# Tuning an antibody against HypA, side chain by side chain

The target is hydrogenase maturation factor HypA from Sporolactobacillus, a member of a protein family that helps deliver nickel to hydrogenases. The site on it combines the face of a helix, the neighboring strands and a few loop residues, and the binder is an antibody Fv.

Target sequence: MHEMGLMEDAIQIVSEDAEKHGFRNIDSVTLIVGDLSNVLPDALQFAFEAIKRSGESPLLSAQTRLDLIRERGRAKCTVCEIEYEPTQYLAICPECGMPFGVLLSGETFKIESYEGS

Starting design: VH: DVQLQESGPSLVKPSQTLSLTCSVTGDYTLFNSPSWIRKFPGNRLEYMGYVFFDGDTEYNPSLKSRISITRDTSKNQYYLDLNSVTTEDTATYYCANYFGSYWGQGTLVTVSA VL: DIVLTQSPATLSVTPGNSVSLSCRASQSVYSQLHWYQQKSHESPRLLIKYYWYRESGIPSRFRGRGRGTRFRLSINSVETEDFGMYFCQQTLSFPFTFGGGTKLEIK

Computed backbone of the complex, before any changes:
């Protein structure tokens, strides 16, 4: 599952940083999920729950929270010059119907922050 | 492509055990691990509990030790047992996947003498 | 338990107009807030998950916003098929809890 790998990578990054800072627990992880990132929130949540229950990440506990922040998708048609919210990765312009849209935002998937204690 | 269906009695007497079955058909996946939710008269919804893909369960404390959720993965069936029912357990019972994307049609269970 | 308070209890609207439904949590639920619709004699239908993410097959006139303790469900240009009950649900802390619902009815 694509999101399992993404979550494993995120937790590894967070755990390594938390250890360097002397944290004994990770209380929360906050991720940015773009509308056009091709990342499914339920798959992320499932992966997070599975990793917590595996016990392979000792800084995570049953109380560790996952928080998601939306990055809105935005595009601009290079012909019509309108800005719009694309519904698909291929940013078809709603005015002319052509795939001339340039994505301005919405492709991000990254760690925003985490909280340790 | 996933369908859930509740089955079981529609009338149960006080102090008996309410037993319901959730049958799952279609493209079964781990994401479709079932939970049980009930809706009381007056539109109040209560999350009763779930069984996760690893077999781990969590039950609503309001149901104390009266509830048991079990599964038979070879039959794609999931079971709710609620012991020692009272008239306060009269509700429509739903099974749903853990993430709430798929719900059964619901079955009304009346607890009455 | 985390209490979710929905308001108003009943919202009357003429089809074609837009509405906003409110859900307030007794403590922060971060992004773990979801919206369901339930029409008469039907099962609940998931509309929005994780405060913003529209479930597959849900019309774009349904939009979720908010975070933390205050959330809203917007329905732009209400259609006759939209009348029914709306519930919010939190999944931050077990037991997961639902709001008391908002009834959307024709004015």
């Amino acid at each position: 599952m694509h999101e399992m790998g993404l979550m494993e990578d995120a937790i590894q990054i967070v755990s390594e940083d938390a250890e360097k800072h002397g944290f004994r627990n990770i209380d929360s992880v906050t991720l940015i999920v773009g509308d056009l990132s091709n990342v499914l929130p339920d798959a992320l949540q499932f992966a997070f729950e599975a990793i917590k229950r595996s016990g392979e990440s000792p800084l995570l506990s049953a109380q560790t929270r996952l928080d998601l922040i939306r990055e809105r998708g935005r595009a601009k048609c290079t012909v019509c010059e309108i800005e719009y919210e694309p519904t698909q990765y291929l940013a078809i312009c709603p005015e002319c119907g052509m795939p001339f849209g340039v994505l301005l935002s919405g492709e991000t998937f990254k760690i925003e922050s985490y909280e340790g204690s | 492509d996933v369908q859930l269906q509740e089955s079981g009695p529609s009338l149960v007497k006080p102090s008996q055990t309410l037993s319901l079955t959730c049958s799952v058909t279609g493209d079964y996946t781990l994401f479709n691990s079932p939970s049980w939710i009930r809706k009381f008269p007056g539109n109040r919804l209560e999350y009763m509990g779930y069984v996760f893909f690893d077999g781990d369960t969590e039950y609503n404390p309001s149901l104390k030790s009266r509830i048991s959720i079990t599964r038979d993965t070879s039959k794609n069936q999931y079971y709710l047992d609620l012991n020692s029912v009272t008239t306060e357990d009269t509700a429509t019972y739903y099974c749903a996947n853990y993430f709430g994307s798929y719900w059964g049609q619901g079955t009304l269970v009346t607890v009455s003498a | 338990d985390i209490v979710l308070t929905q308001s108003p209890a009943t919202l009357s609207v003429t089809p074609g107009n837009s509405v906003s439904l409110s859900c307030r949590a007794s403590q922060s639920v971060y992004s773990q807030l979801h919206w369901y619709q339930q029409k008469s004699h039907e099962s609940p239908r998931l509309l929005i998950k994780y405060y913003w993410y529209r479930e597959s097959g849900i019309p774009s006139r349904f939009r979720g916003r908010g975070r933390g303790t205050r959330f809203r469900l917007s329905i732009n240009s209400v259609e006759t098929e939209d009348f029914g009950m709306y519930f919010c649900q939190q999944t931050l802390s077990f037991p997961f809890t639902f709001g008391g619902g908002t009834k959307l009815e024709i004015k």

Nothing here has been measured: the structures and the effects on binding all come from a model. Each step is compared with the working design, the best one so far. Antibody residues carry a VH or VL label and are numbered sequentially along each chain, while unlabeled residues belong to HypA.

At the start, VH faces the helix around F46 and R53. VL covers the beginning of that helix, at P41 and D42, and the strand from R65 to R70.

## Step 1: VH F52->E

If VH F52->E is introduced, the predicted verdict for binding is a large impairment. In CDR-H2, the phenylalanine lies against F46, E49 and R53. Glutamate could in principle pair with R53, but it gives up the ring and brings a negative charge toward E49. The model cannot place this variant with confidence, so that explanation is an inference from the old contacts.

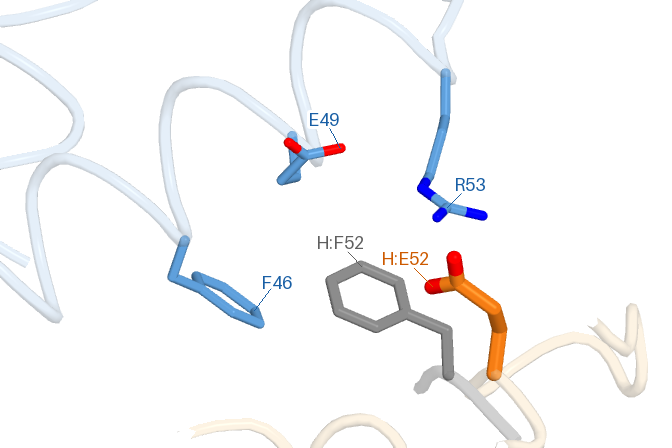
VH F52->E laid onto the earlier design's pose near F46, E49 and R53, with the old side chain gray, the new one orange and target residues blue. Throughout, dashed lines are the polar contacts of just the one model drawn; a bond that most other predictions lack is treated as absent in the text.

## Step 2: VH F99->N

Predicted binding by the VH F99->N variant trails far behind that of the working design. This CDR-H3 ring rests on D42, Q45 and F46, covering about a turn of helix. Asparagine is small and polar, and probably cannot cover the same surface. Again, no reliable pose emerges.

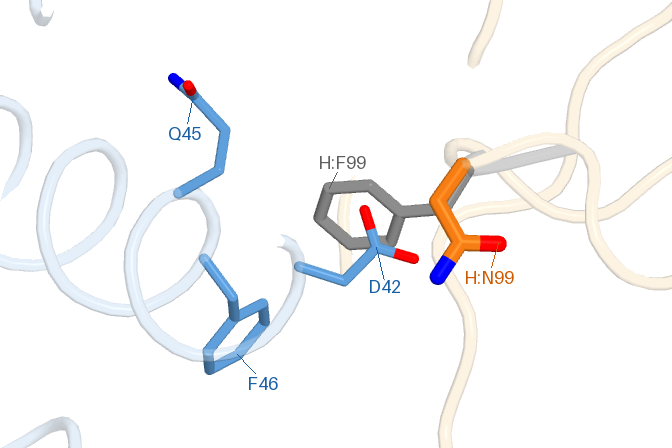
VH F99->N laid onto the earlier design's pose, with D42, Q45 and F46.

## Step 3: VL Y30->F

Under VL Y30->F, modelled binding is essentially unaffected. Both rings sit against R65 and D67 from CDR-L1, which suggests that the tyrosine hydroxyl adds little. The working design keeps its tyrosine.

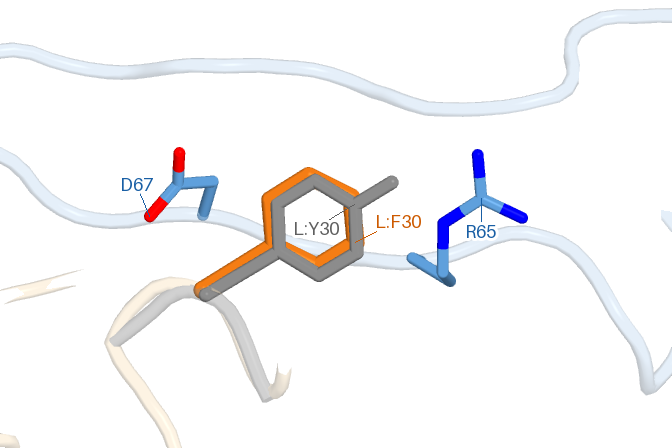
VL Y30->F beside R65 and D67.

## Step 4: VH F31->D

For the VH F31->D variant, we'd expect binding to be stronger than the working design's. The CDR-H1 phenylalanine touches M1 and F46, whereas the aspartate makes no consistent contact in this model, so the contacts don't explain the gain. Perhaps the loop settles more easily without a bulky ring here. The mutation joins the working design.

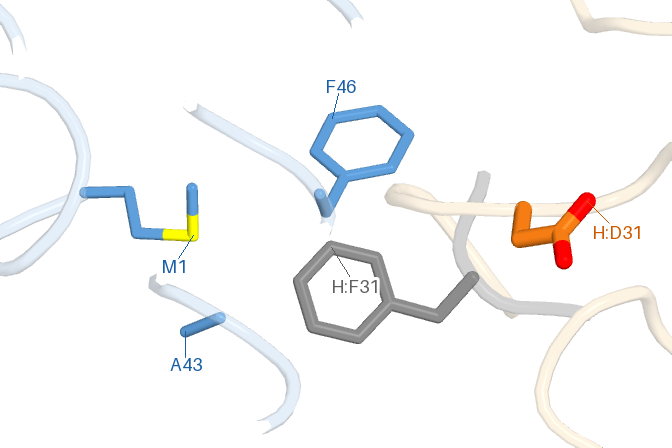
VH F31->D with M1, A43 and F46.

## Step 5: VL Q32->H

After VL Q32->H, the binder is predicted to hold HypA about as tightly as the working design does. The CDR-L1 glutamine hydrogen bonds to Q45 and to the backbone of L66, and histidine keeps only the backbone bond. Elsewhere, VH D54 gains a salt bridge with R53 while VL Y50 loses its hydrogen bond to D42. These changes may roughly cancel, and the glutamine stays in place.

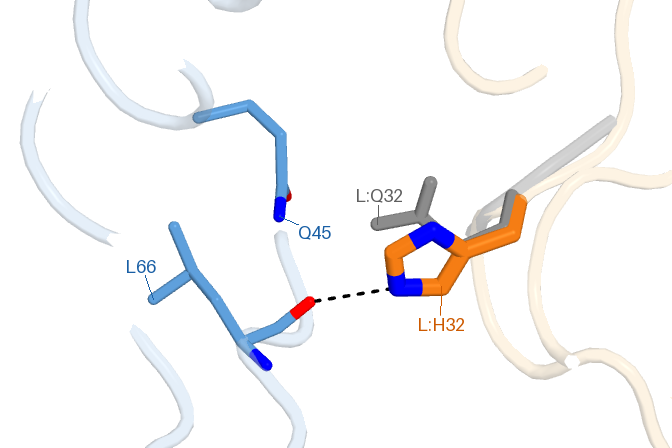
VL Q32->H with Q45 and L66.

## Step 6: VL Q32->N

With VL Q32->N, the computed verdict is an impairment. Asparagine has the same amide as glutamine but is one carbon shorter, and it only grazes Q45 and L66. Given that histidine is tolerated, the likely requirement is a hydrogen-bond donor long enough to reach the L66 backbone.

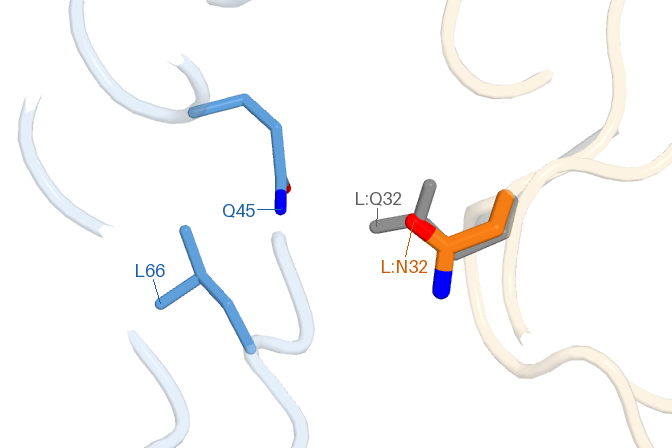
VL Q32->N with Q45 and L66.

## Step 7: VL Y53->L

Modelled binding by the VL Y53->L variant falls well short of the working design's. Leucine still touches P41, as the tyrosine does, but its CDR-L2 neighbors shift. VL Y50 comes away from Q45, VL W52 leaves V33, and VL E55 no longer sits close to the like-charged D42. That last change should be welcome, but apparently it doesn't compensate. The tyrosine may help position the whole loop.

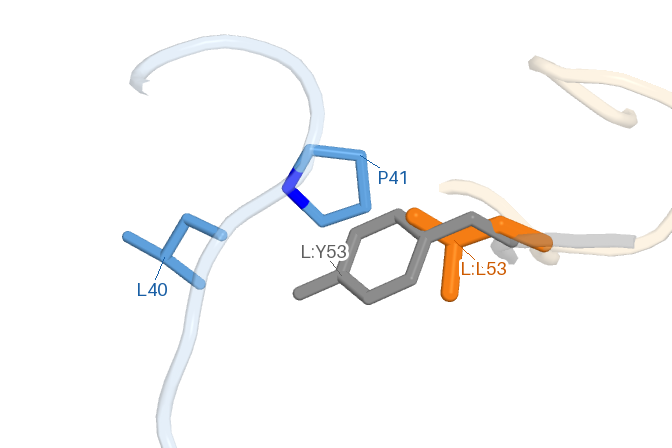
VL Y53->L with L40 and P41.

## Step 8: VH F52->L

Under VH F52->L, binding is predicted to be much worse. In the working design the ring lies on E49 and R53, and leucine retains only R53. Nearby, VH Y50 loses its hydrogen bond to R53, and VH F53 lifts off F46 and A50. Together with the glutamate result, this suggests that being hydrophobic is not enough: a broad, flat ring seems to seat CDR-H2 on the helix.

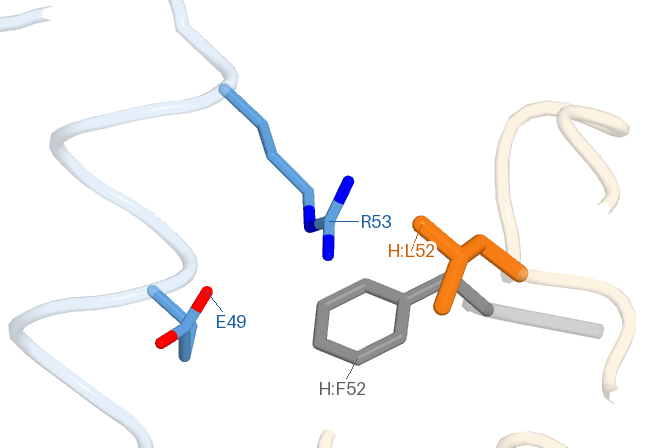
VH F52->L with E49 and R53.

## Step 9: VH F99->K

We'd expect the VH F99->K variant to bind far more weakly than the working design. Lysine might look like a partner for D42, yet it hardly meets that residue, and the ring's contacts with Q45 and F46 vanish. VH L30 also loses F46, while VL Y50 and VL R67 lose their hydrogen bonds to D42 and the L68 backbone, respectively. As with asparagine, a polar side chain appears to be a poor substitute for the ring's packing.

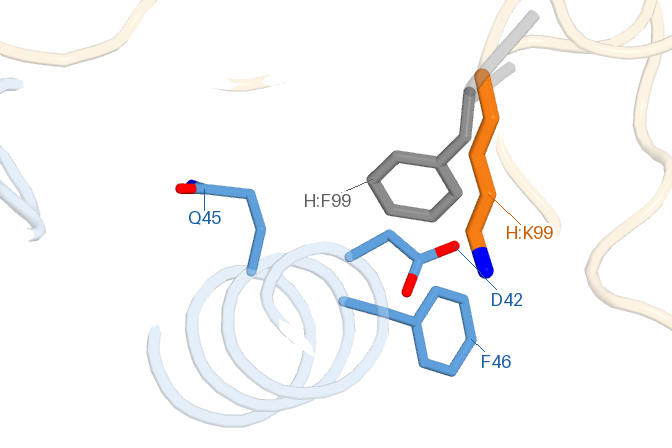
VH F99->K with D42, Q45 and F46.

## Step 10: VH Y28->F / VL Q32->H / VL T91->S / VL L92->D

After VH Y28->F / VL Q32->H / VL T91->S / VL L92->D, the modelled binder grips HypA more tightly than the working design does. In CDR-L3, VL L92 merely rests against R65, whereas the aspartate forms a salt bridge with it. VL H32 again keeps the L66 backbone bond and drops the one to Q45. VH 28 and VL 91 have no lasting target contact before or after. Elsewhere, VL Y53 picks up L40, VH L30 loses F46, and VL Y50 loses its hydrogen bond to D42.

The new charge pair is a plausible contributor, but the aspartate is not tried alone, and the histidine by itself made little difference. The credit belongs to the set, and all four mutations carry forward.

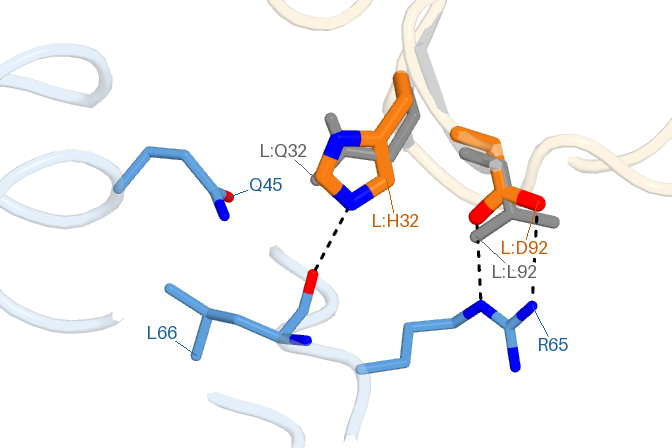
VL Q32->H and VL L92->D with Q45, R65 and L66.

## Step 11: VL F96->Y

If VL F96->Y is introduced, the predicted verdict is no real change. Neither ring makes steady contact with HypA from this CDR-L3 position, so the added hydroxyl has no evident partner on the target. VH L30 regains F46 without a clear benefit, and the working design stays as it is.

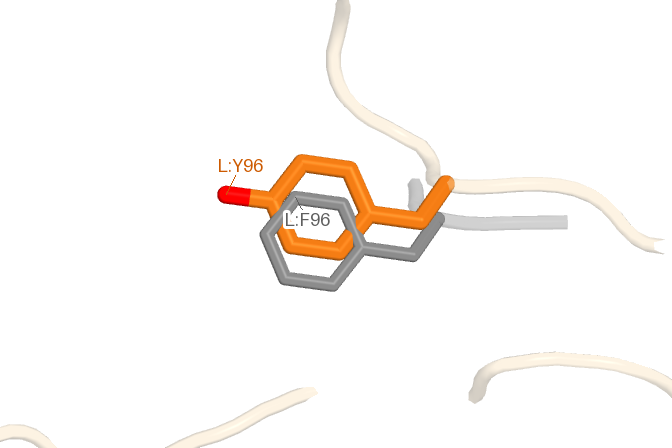
VL F96->Y, with no target residue close enough to be drawn.

## Step 12: VL W52->Q

Computed binding by the VL W52->Q variant lags far behind the working design's. The CDR-L2 tryptophan spans V33, P41, L68 and R70, a largely nonpolar patch where helix meets sheet. Glutamine is narrower and more polar, and presumably leaves much of that patch uncovered. The variant has no dependable pose against which to check this.

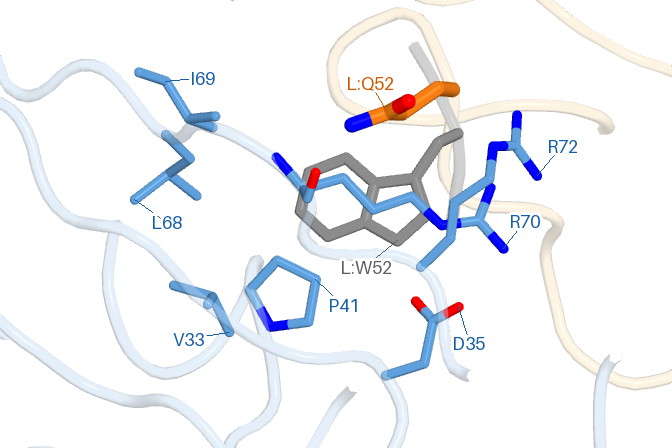
VL W52->Q with V33, D35, P41, L68, I69, R70 and R72.

## Step 13: VH F52->L / VL Y50->F / VL W52->Q / VL Y53->H

Under VH F52->L / VL Y50->F / VL W52->Q / VL Y53->H, predicted binding is much worse. Beforehand, VH F52 covers F46, E49 and R53, and VL W52 fills its nonpolar patch. VL Y50 lies across P41, D42, Q45 and L68, and VL Y53 touches L40 and P41. Afterward, the model finds no convincing pose.

VH F52->L and VL W52->Q each caused a large predicted loss alone, which could account for this result. It therefore says little about the two tyrosine mutations.

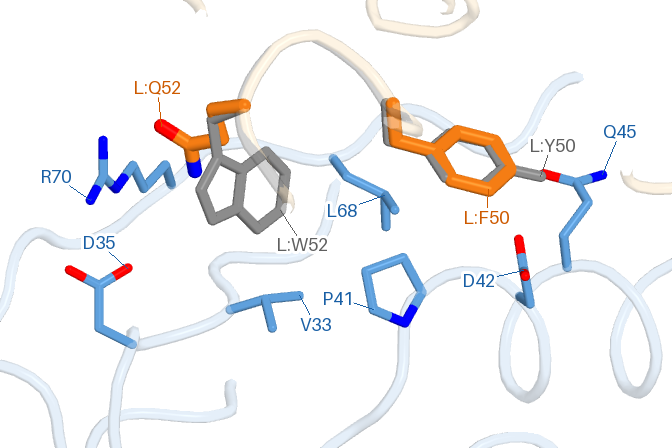
VL Y50->F and VL W52->Q laid onto the earlier design's pose, with V33, D35, P41, D42, Q45, L68 and R70.

## Step 14: VH D31->E

For the VH D31->E variant, we'd expect binding on par with the working design's. By now the aspartate touches F46, and the longer glutamate does the same. VH L30 gains contact with F46 while VL Y53 loses L40. Either acid seems to fit, and the aspartate is kept.

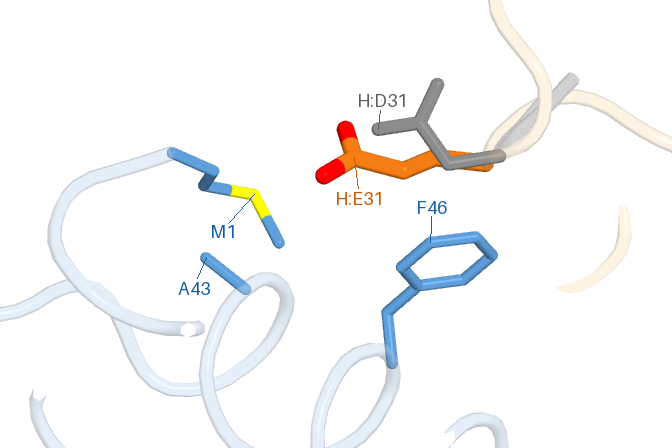
VH D31->E with M1, A43 and F46.

## Step 15: VH L30->F

After VH L30->F, the binder is predicted to hold HypA more tightly than the working design does. This CDR-H1 leucine has drifted on and off F46, and has no steady contact in the working design. Phenylalanine settles against M1, D42, A43 and F46, probably because the larger ring fills space that leucine only skims. It also covers the residues that VH F31 originally touched, suggesting that a ring serves this patch better from VH 30. The mutation is kept.

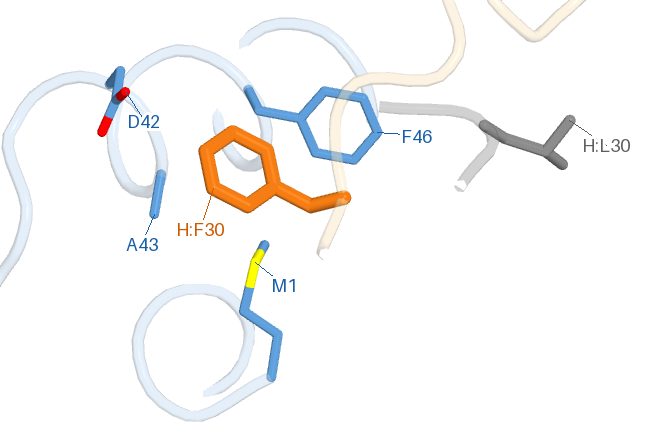
VH L30->F with M1, D42, A43 and F46, the old binder laid onto the new pose.

## The resulting design

The best design overall carries VH Y28->F / VH L30->F / VH F31->D and VL Q32->H / VL T91->S / VL L92->D. Its predicted binding is far better than the starting design's, and the model is confident in the interface.

Final design: VH: DVQLQESGPSLVKPSQTLSLTCSVTGDFTFDNSPSWIRKFPGNRLEYMGYVFFDGDTEYNPSLKSRISITRDTSKNQYYLDLNSVTTEDTATYYCANYFGSYWGQGTLVTVSA VL: DIVLTQSPATLSVTPGNSVSLSCRASQSVYSHLHWYQQKSHESPRLLIKYYWYRESGIPSRFRGRGRGTRFRLSINSVETEDFGMYFCQQSDSFPFTFGGGTKLEIK

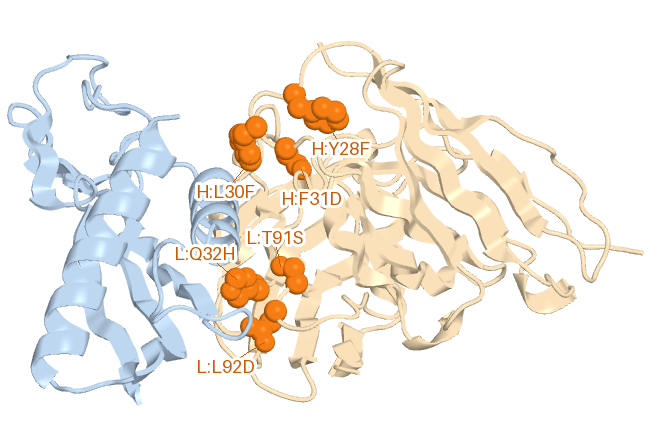
The whole final complex, with HypA pale blue, the antibody pale orange and the side chains that differ from the start as orange spheres.

## What HypA wants from a binder

Above all, the predictions favor aromatic rings laid over the helix and the adjoining sheet. VH F30, VH F52 and VH F99 surround F46, VL W52 covers the patch around P41 and L68, and VL Y53 sits on L40 and P41. VH F53 and VL Y50 add further packing, though neither is varied alone.

Around those rings, the model favors a donor at VL 32 that reaches the L66 backbone, either glutamine or histidine, and an acid over phenylalanine at VH 31. Either tyrosine or phenylalanine serves at VL 30 and VL 96. The best design also pairs VH D54 and VH D56 with R53, VL D92 with R65, VL K49 with D42, VL R67 with D67 and VL R63 with E85, although the worth of each pair is untested.

The predictions argue against shortening VL 32 to asparagine, using leucine at VH 52 or VL 53, or putting polar side chains at VH 52, VH 99 or VL 52. On this surface, a nearby opposite charge is a poor reason to give up a well-seated ring.